Designing a minibinder against a Hoyosella rhizosphaerae enzyme

The starting design was a 63-residue minibinder with two helices and a short strand, set against a mostly helical surface of a maleylpyruvate isomerase family mycothiol-dependent enzyme from Hoyosella rhizosphaerae. All structures and outcomes here came from prediction, and binding was never measured.

Target sequence: MVPTLGDWSVEDVVRHTAKMHLWAMEMLRRTPSDQAPRLREIPDISAGASCILEYERAVTGLVELFDSRDFAEPALTFAEPATVGWWLRRQAHETTVHRFDIDAARGVESAPADPPVAADGVDEWCYLMVPRALKHYVAKHGGVPAELAGRTVHIHGTDTDHAEWMLTISDDDVTVTREHGKGDVAIRGTAQDLLLTLWRRQPLDTVQMFGDAELAHRLLEAVRL

Starting binder: MSKKIKKLLKKAEKNPEDFDELIALLMNEIGFKRIIKVFKKYFRFNIGDFDSSFSFDFKKFKK

Computed backbone of the complex, before any changes:
């Protein structure tokens, strides 16, 4: 079982990851003027040992696609339109987080992620996932969660260069900058611990918090992915 | 899929712990390592050099 995904087995994580790869490939196959495929349009991955074969085929197809395409080429996404390279980045971090999920479910310690790679995953979470989650919340409720409005959150990775982010949350938006500063809370740790904590794979007590720790909890609740 | 992996699949069907071990091997060898290798080949990890709207180096994208 994967402890951070409720009742998901190791097989469930593999099947999910394979489906995400196929979804990326379908986004990349369509022209940017087409309607973006919904996830449910992607066929489910077979259960049992067959999932491993389908996973291998999905990874092979995805890698071949990236080897053959110009990364600046426009591409559909589930967010704002972007590029082929945007999908490579999304799939790199998708795979990284799920590797940790499988190891956690097996009760073994994962090989560490490369600190710059983990920090890039934190950057993605800050620049893509936070604004997307808050935009969805604002669309449903008319503003950000009240506990977040007017607050700042600083995130600091301690083990690689350029791993600092400031989240500045207004009543209906968030601005993300790569800067050092004192937020209403600072969340500090290795890039890997930050990545896993922000994706709710580890509890917040695996990183250091300075200032309003409850704000950090509220942010993670609002950015459920 | 290699003959080695197919043999491991047959063995693993009989033992859930062996199946999970095979999954971890495959995620690492044919998923994680391959995708991260492509990612690292085309992207620099110096976040301060990225476009403010993107967090990775688009060297491969520039002509």
């Amino acid at each position: 079982m994967v402890p951070t995904l409720g009742d998901w087995s190791v097989e469930d994580v593999v099947r999910h990851t394979a489906k995400m790869h196929l979804w990326a490939m379908e986004m990349l196959r369509r022209t940017p003027s087409d309607q973006a495929p919904r996830l449910r349009e992607i066929p489910d991955i077979s259960a049992g040992a067959s999932c491993i074969l389908e996973y291998e085929r999905a990874v092979t197809g995805l890698v071949e696609l990236f080897d053959s395409r110009d990364f600046a080429e426009p591409a559909l996404t589930f967010a704002e339109p972007a590029t082929v390279g945007w999908w490579l980045r999304r799939q790199a971090h998708e795979t990284t987080v799920h590797r940790f999920d499988i190891d956690a479910a097996r009760g073994v310690e994962s090989a560490p992620a490369d600190p710059p790679v983990a920090a890039d995953g934190v950057d993605e979470w800050c620049y893509l996932m936070v604004p997307r989650a808050l935009k969805h919340y604002v669309a449903k409720h008319g503003g950000v969660p009240a506990e977040l409005a007017g607050r700042t959150v600083h995130i600091h990775g301690t083990d690689t260069d350029h791993a600092e982010w400031m989240l500045t949350i207004s009543d209906d938006d968030v601005t993300v900058t790569r800067e050092h500063g004192k937020g209403d809370v600072a969340i500090r740790g290795t890039a890997q611990d930050l990545l896993l904590t922000l994706w709710r794979r580890q509890p917040l007590d695996t990183v250091q918090m300075f200032g309003d720790a409850e704000l950090a909890h509220r942010l993670l609740e609002a950015v459920r992915l | 899929m290699s003959k080695k992996i197919k043999k491991l699949l047959k063995k693993a069907e009989k033992n859930p712990e062996d199946f999970d071990e095979l999954i971890a091997l495959l995620m690492n060898e044919i998923g994680f390592k391959r995708i991260i290798k492509v990612f690292k080949k085309y992207f620099r990890f110096n976040i301060g050099d990225f476009d403010s709207s993107f967090s990775f180096d688009f060297k491969k994208f520039k002509k």

The binder's first helix lay against target Ala49, Ile52 and Leu53. Its second helix made most of the contacts, running from target Val10 and Ile52 past Tyr55 and Ile102 to Leu88 and Ala92. Each candidate added binder mutations to the best design so far and was compared with it.

Candidate 1. p.Phe39Tyr/p.Ser55Asn left predicted binding about the same and was not kept. In the second helix, Tyr39 retained target Leu88, Arg89 and Ala92, traded His93 for Val117, and hydrogen-bonded to Asp120, as its added hydroxyl allows. On the strand, Ser55 had only grazed the target, and Asn55 found no lasting contact.

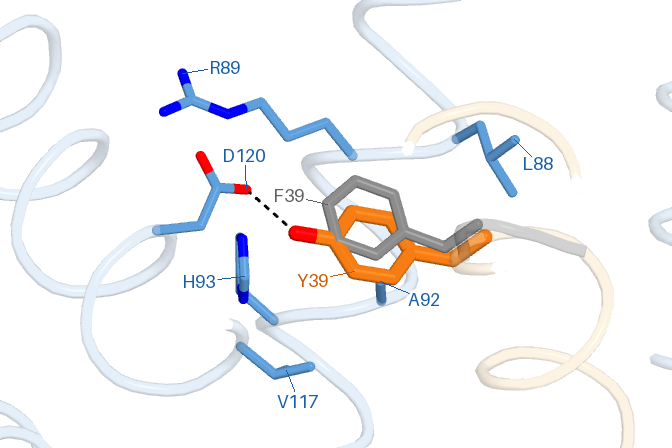
Binder p.Phe39Tyr near target Leu88, Ala92 and Asp120, with the old side chain gray, the new one orange and target residues blue. In every panel, a dashed line is a polar contact in that particular model; the text counts only contacts that most of the models share.

Candidate 2. With p.Ile5Thr/p.Met27Phe the modelled interface improved, and this became the best design so far. Ile5, in the first helix, had lacked a steady partner, whereas Thr5 hydrogen-bonded to target Glu56. In the second helix, Phe27 kept methionine's contacts with target Thr17, Tyr55, His98 and Ile102 and added Val14, Thr95 and Arg99. The polar bond, the broader packing or both may have helped.

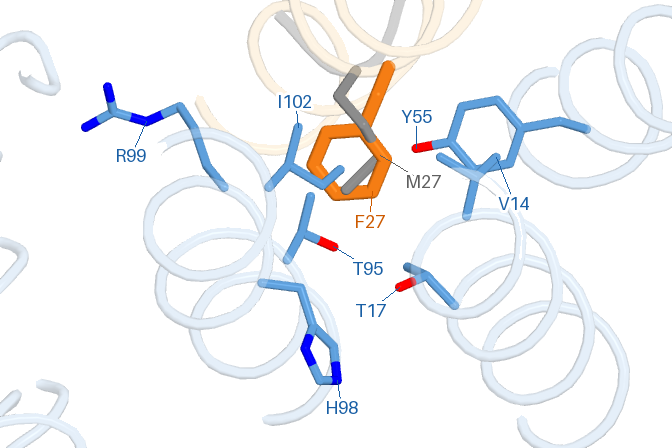
Binder p.Met27Phe among target Val14, Tyr55, His98 and Ile102.

Candidate 3. p.Ala12Tyr/p.Val38Ile brought no clear predicted change and was dropped. Tyr12 reached target Ala49 from the first helix, and the longer Ile38 added target Phe66 and Phe71 to valine's Val63 and Leu88. However, the binder shifted and lost contacts elsewhere, including its Ile35 against target His21, possibly cancelling the extra packing.

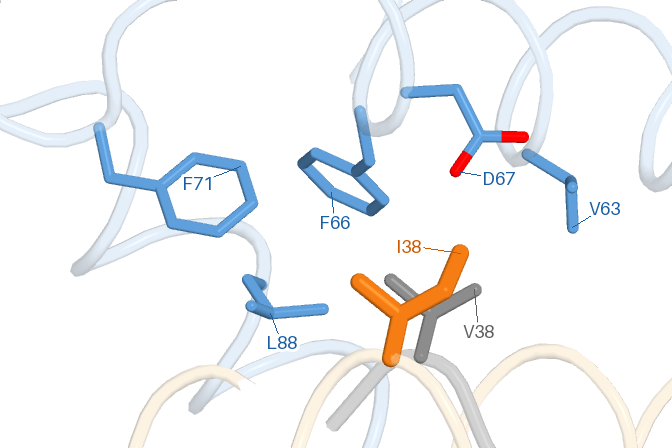
Binder p.Val38Ile near target Val63, Phe66, Phe71 and Leu88.

Candidate 4. p.Ala12Val/p.Phe54Pro was about neutral in the model and was set aside. Val12 brushed target Ala49 where alanine had brushed Ile52. On the strand, Phe54 had no stable partner and Pro54 scarcely reached target Tyr127, so there was apparently little to lose.

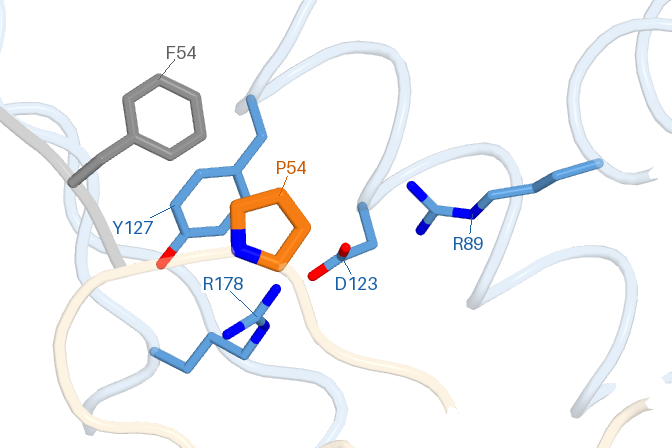
Binder p.Phe54Pro near target Tyr127 and Arg178, with the old binder overlaid on the new pose.

Candidate 5. p.Ala24Phe/p.Phe39Lys produced a large predicted loss and was discarded. Phe24 extended alanine's contact with target Arg106 to Ile102 and Asp103. Lys39 formed a salt bridge with target Asp120 but gave up Arg89, His93 and Val117, and the binder moved. A flexible, charged chain may replace the ring poorly here, although the bulk at position 24 could also be responsible.

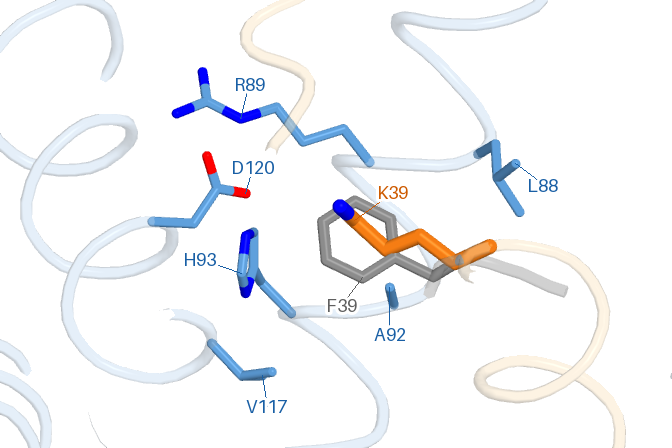
Binder p.Phe39Lys near target Leu88, Ala92 and Asp120.

Candidate 6. p.Met1Asn/p.Glu21Thr made little difference to predicted binding and was not retained. Asn1 lost methionine's packing on target Leu53, which binder Thr5 picked up. Thr21, like the glutamate before it, only skimmed target Arg106. Both positions seemed peripheral.

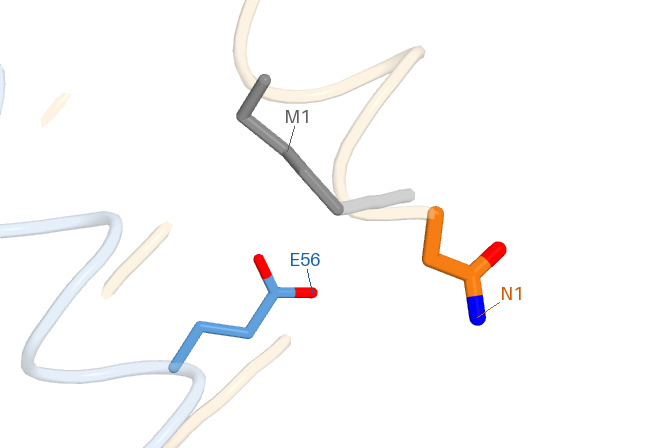
Binder p.Met1Asn near target Glu56, with the old binder overlaid on the new pose.

Candidate 7. p.Leu8Ile/p.Phe32Glu was predicted to bind more tightly and became the best design so far. In the first helix, Ile8 settled against target Ile52, which leucine had hardly reached. In the second, Glu32 kept phenylalanine's contacts with target Thr95, Thr96 and Arg99 while adding a hydrogen bond to Thr96 and a salt bridge to Arg99. A carboxylate plausibly suits this polar, positively charged patch, but neither mutation was tried alone.

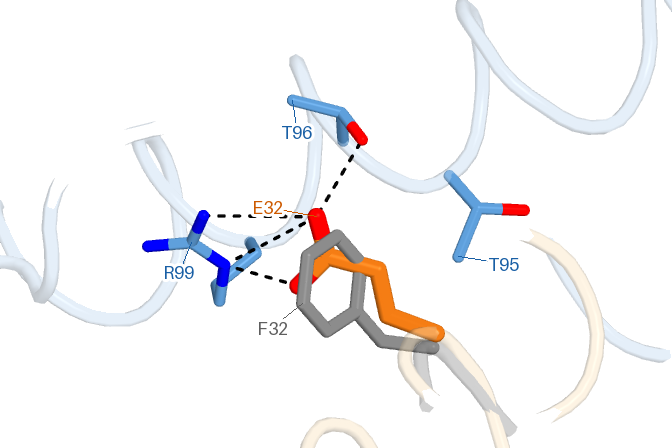
Binder p.Phe32Glu beside target Thr95, Thr96 and Arg99.

Candidate 8. p.Leu9Glu/p.Phe50Leu was less likely to bind, by the model, and was dropped. Glu9 still touched target Ile52 but lost Ala49, bringing a charge to a nonpolar patch. In a binder loop, Leu50 only grazed target Arg178, against which phenylalanine had rested. Either change could have contributed.

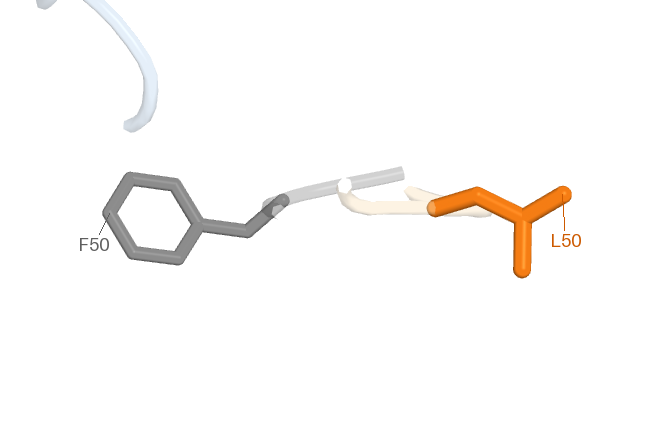
Binder p.Phe50Leu, with the old binder overlaid on the new pose and no target residue close enough to draw.

Candidate 9. With p.Glu21Gln/p.Phe39Trp the modelled interface deteriorated sharply, so neither mutation was kept. Gln21 stayed against target Arg106. Trp39 hydrogen-bonded to target Asp120 and lost His93, but so had the tolerated tyrosine, so these contacts do not explain the result. The larger double ring may have fitted badly, and farther away binder Ile8, Leu9 and Phe19 all lost contacts.

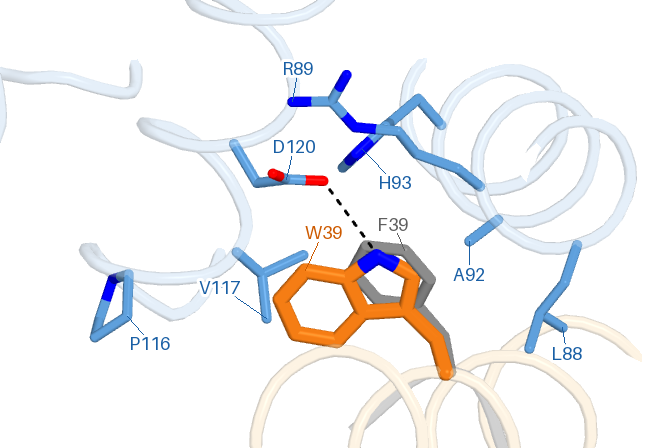
Binder p.Phe39Trp among target Leu88, His93, Val117 and Asp120.

Candidate 10. p.Phe27Leu/p.Tyr42Phe left the prediction essentially level and was not adopted. Leu27 preserved all of phenylalanine's target contacts except His98, suggesting that this site did not require a ring. Farther along the second helix, Phe42 held target Phe71 and Leu88 and lost only Gly85.

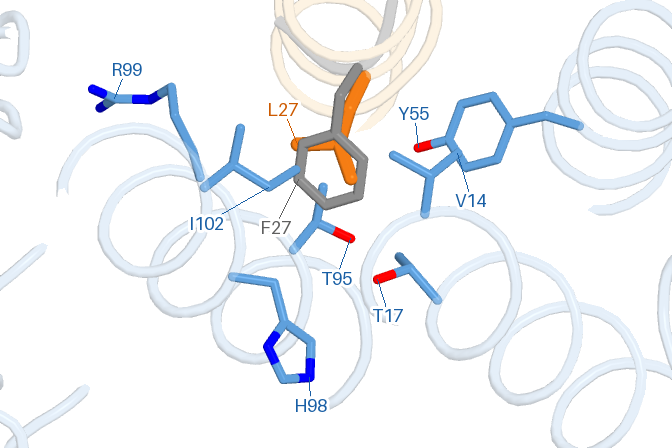
Binder p.Phe27Leu among target Val14, Tyr55, His98 and Ile102.

Candidate 11. p.Phe27Leu/p.Lys62Tyr gave neither a predicted gain nor a loss and was set aside. Leu27 again gave up only target His98, although this time the binder shifted. Near the binder's C-terminus, neither lysine nor tyrosine engaged the target steadily.

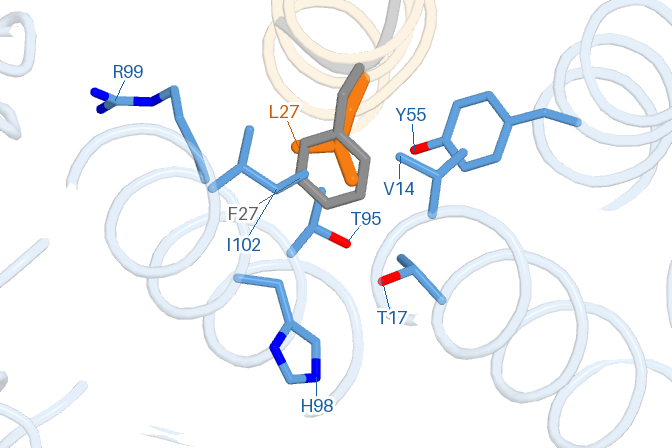
Binder p.Phe27Leu near target Thr17, Tyr55, Thr95 and Arg99.

Candidate 12. For p.Leu9Tyr/p.Phe58Trp, modelled binding hardly changed, and the pair was dropped. Tyr9 kept target Ala49 and Ile52 and added Leu53. The binder repositioned, and Trp58 lost all of the loop phenylalanine's contacts, including target Leu134, Val138, Val144 and a backbone hydrogen bond to Asp172. That so much could go without penalty suggests this region was not a firm anchor.

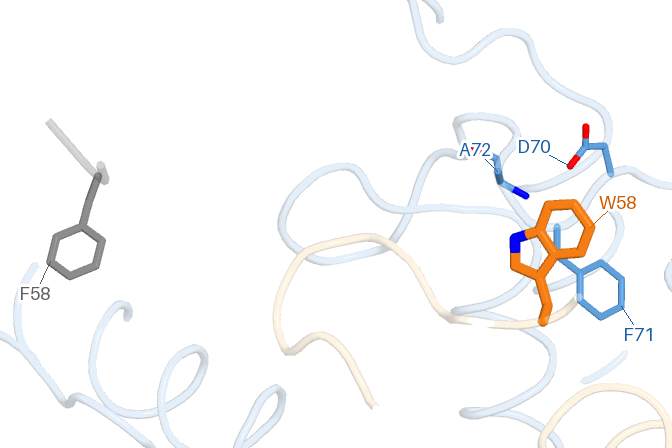
Binder p.Phe58Trp near target Asp70, Phe71 and Ala72, with the old binder overlaid on the new pose.

Candidate 13. p.Ile8Val/p.Ile30Thr was predicted to destabilize the complex greatly and was discarded. Val8 still met target Ile52, while Thr30 in the second helix only brushed target Glu56, on which isoleucine had packed. The binder shifted, and its Ile23 and Phe27 lost target Glu11 and Val14, respectively. Shrinking both side chains may have loosened the seating of the helices.

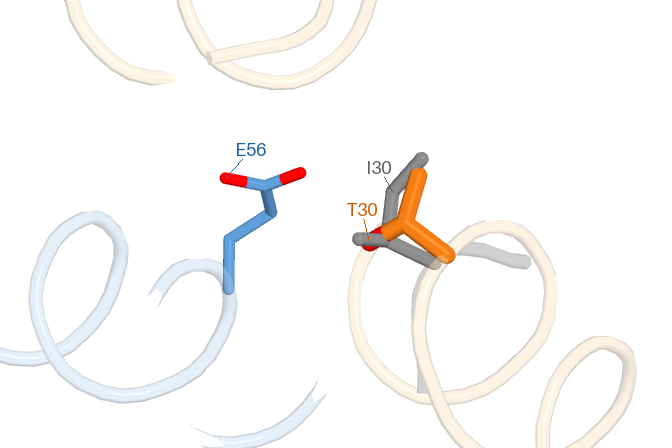
Binder p.Ile30Thr beside target Glu56.

Candidate 14. p.Leu26Asn/p.Phe43Leu was predicted to bind more weakly and was not kept. Asn26 retained target Ile52 but lost Tyr55, placing a polar amide against a hydrophobic surface, probably a poor match. Leu43 scarcely met target Asp120, phenylalanine's former partner. The pose also changed, and binder Lys41 lost its salt bridge to target Asp67, leaving the cause uncertain.

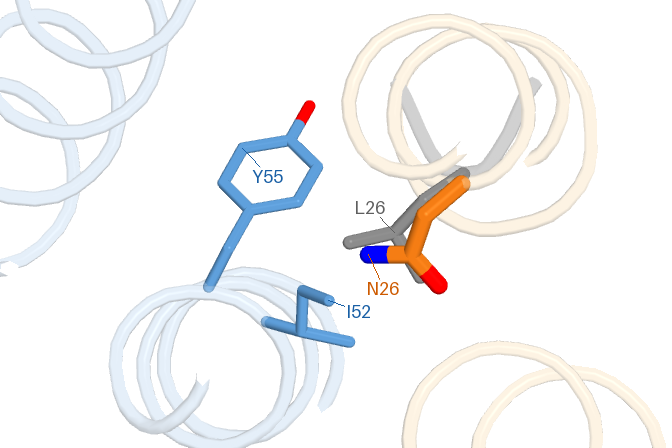
Binder p.Leu26Asn near target Ile52 and Tyr55.

Candidate 15. p.Ile23Lys/p.Phe50Asn was far less likely to bind, by the model, and was discarded. Ile23 had nestled among target Val10, Glu11, Val14 and Ile52. Lys23 formed a salt bridge with Glu11 but lost Val14, while Asn50 let go of target Arg178 and the binder shifted. Charge in a largely hydrophobic site is a plausible cause, though position 50 may have shared in it.

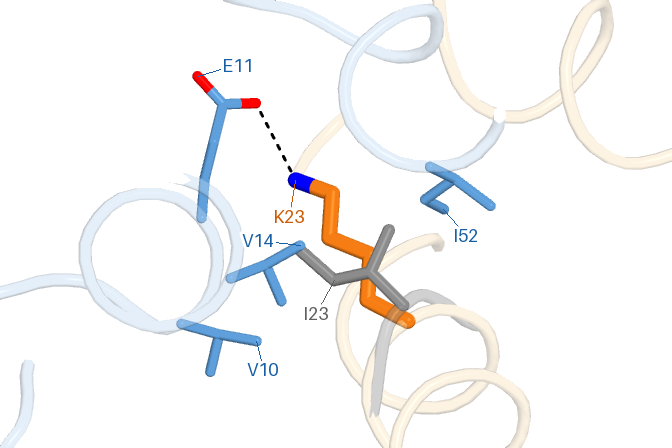
Binder p.Ile23Lys among target Val10, Glu11, Val14 and Ile52.

Candidate 16. p.Tyr42Phe/p.Ser52Asp had no appreciable predicted effect and was set aside. Phe42 kept target Phe71, Gly85 and Leu88, so the hydroxyl again appeared dispensable. On the strand, Asp52 lost serine's backbone hydrogen bond to target Arg178. Binder Phe50 also left that arginine, so losing this contact alone seems insufficient to explain candidates 8 and 15.

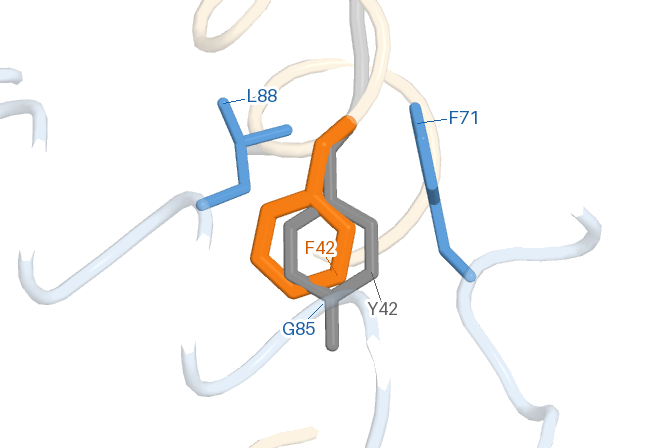
Binder p.Tyr42Phe near target Phe71, Gly85 and Leu88.

Candidate 17. With p.Phe43Ile/p.Gly48Leu the modelled interface held steady, and neither mutation was carried forward. Ile43 packed on target Val117 instead of Asp120, and Leu48 grazed target His162 from a loop where glycine had no steady contact. Position 43 thus seemed not to need a ring, pointing tentatively to Asn26 in candidate 14.

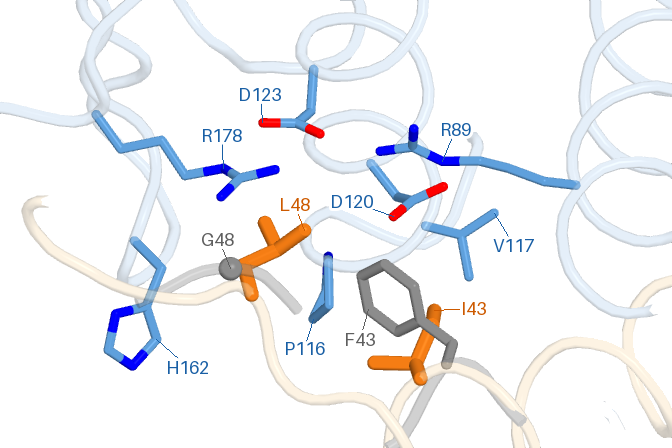
Binder p.Phe43Ile/p.Gly48Leu near target Val117, Asp120 and His162.

The best design overall was candidate 7, carrying p.Ile5Thr/p.Leu8Ile/p.Met27Phe/p.Phe32Glu. It showed a large predicted gain over the start, and its interface was modelled with confidence.

Final binder: MSKKTKKILKKAEKNPEDFDELIALLFNEIGEKRIIKVFKKYFRFNIGDFDSSFSFDFKKFKK

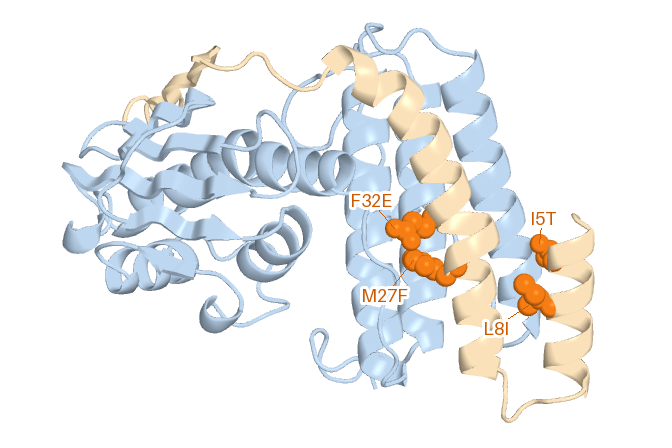
The final complex, with the target pale blue, the binder pale orange and side chains that differ from the start as orange spheres.

For this target, the predictions favor an interface carried by the second helix and supported by the first, although paired mutations leave individual contributions inferred. They favor hydrophobic side chains at binder positions 8, 9, 23 and 26 around target Ile52, isoleucine at 30, and phenylalanine or leucine at 27 against target Tyr55 and Ile102. Phenylalanine or tyrosine suits position 39 by target Leu88 and Ala92, and also position 42 by target Phe71. Polar partners fit at binder Thr5, facing target Glu56, and binder Glu32, facing target Thr96 and Arg99.

The predictions argue against charged or polar replacements at binder positions 9, 23 and 26, lysine or tryptophan at 39, and shrinking 8 and 30 together. A new salt bridge did not rescue candidates that also gave up hydrophobic packing. The strand and tail were mostly tolerant, but Phe50 is safer retained, since both candidates replacing it showed predicted losses.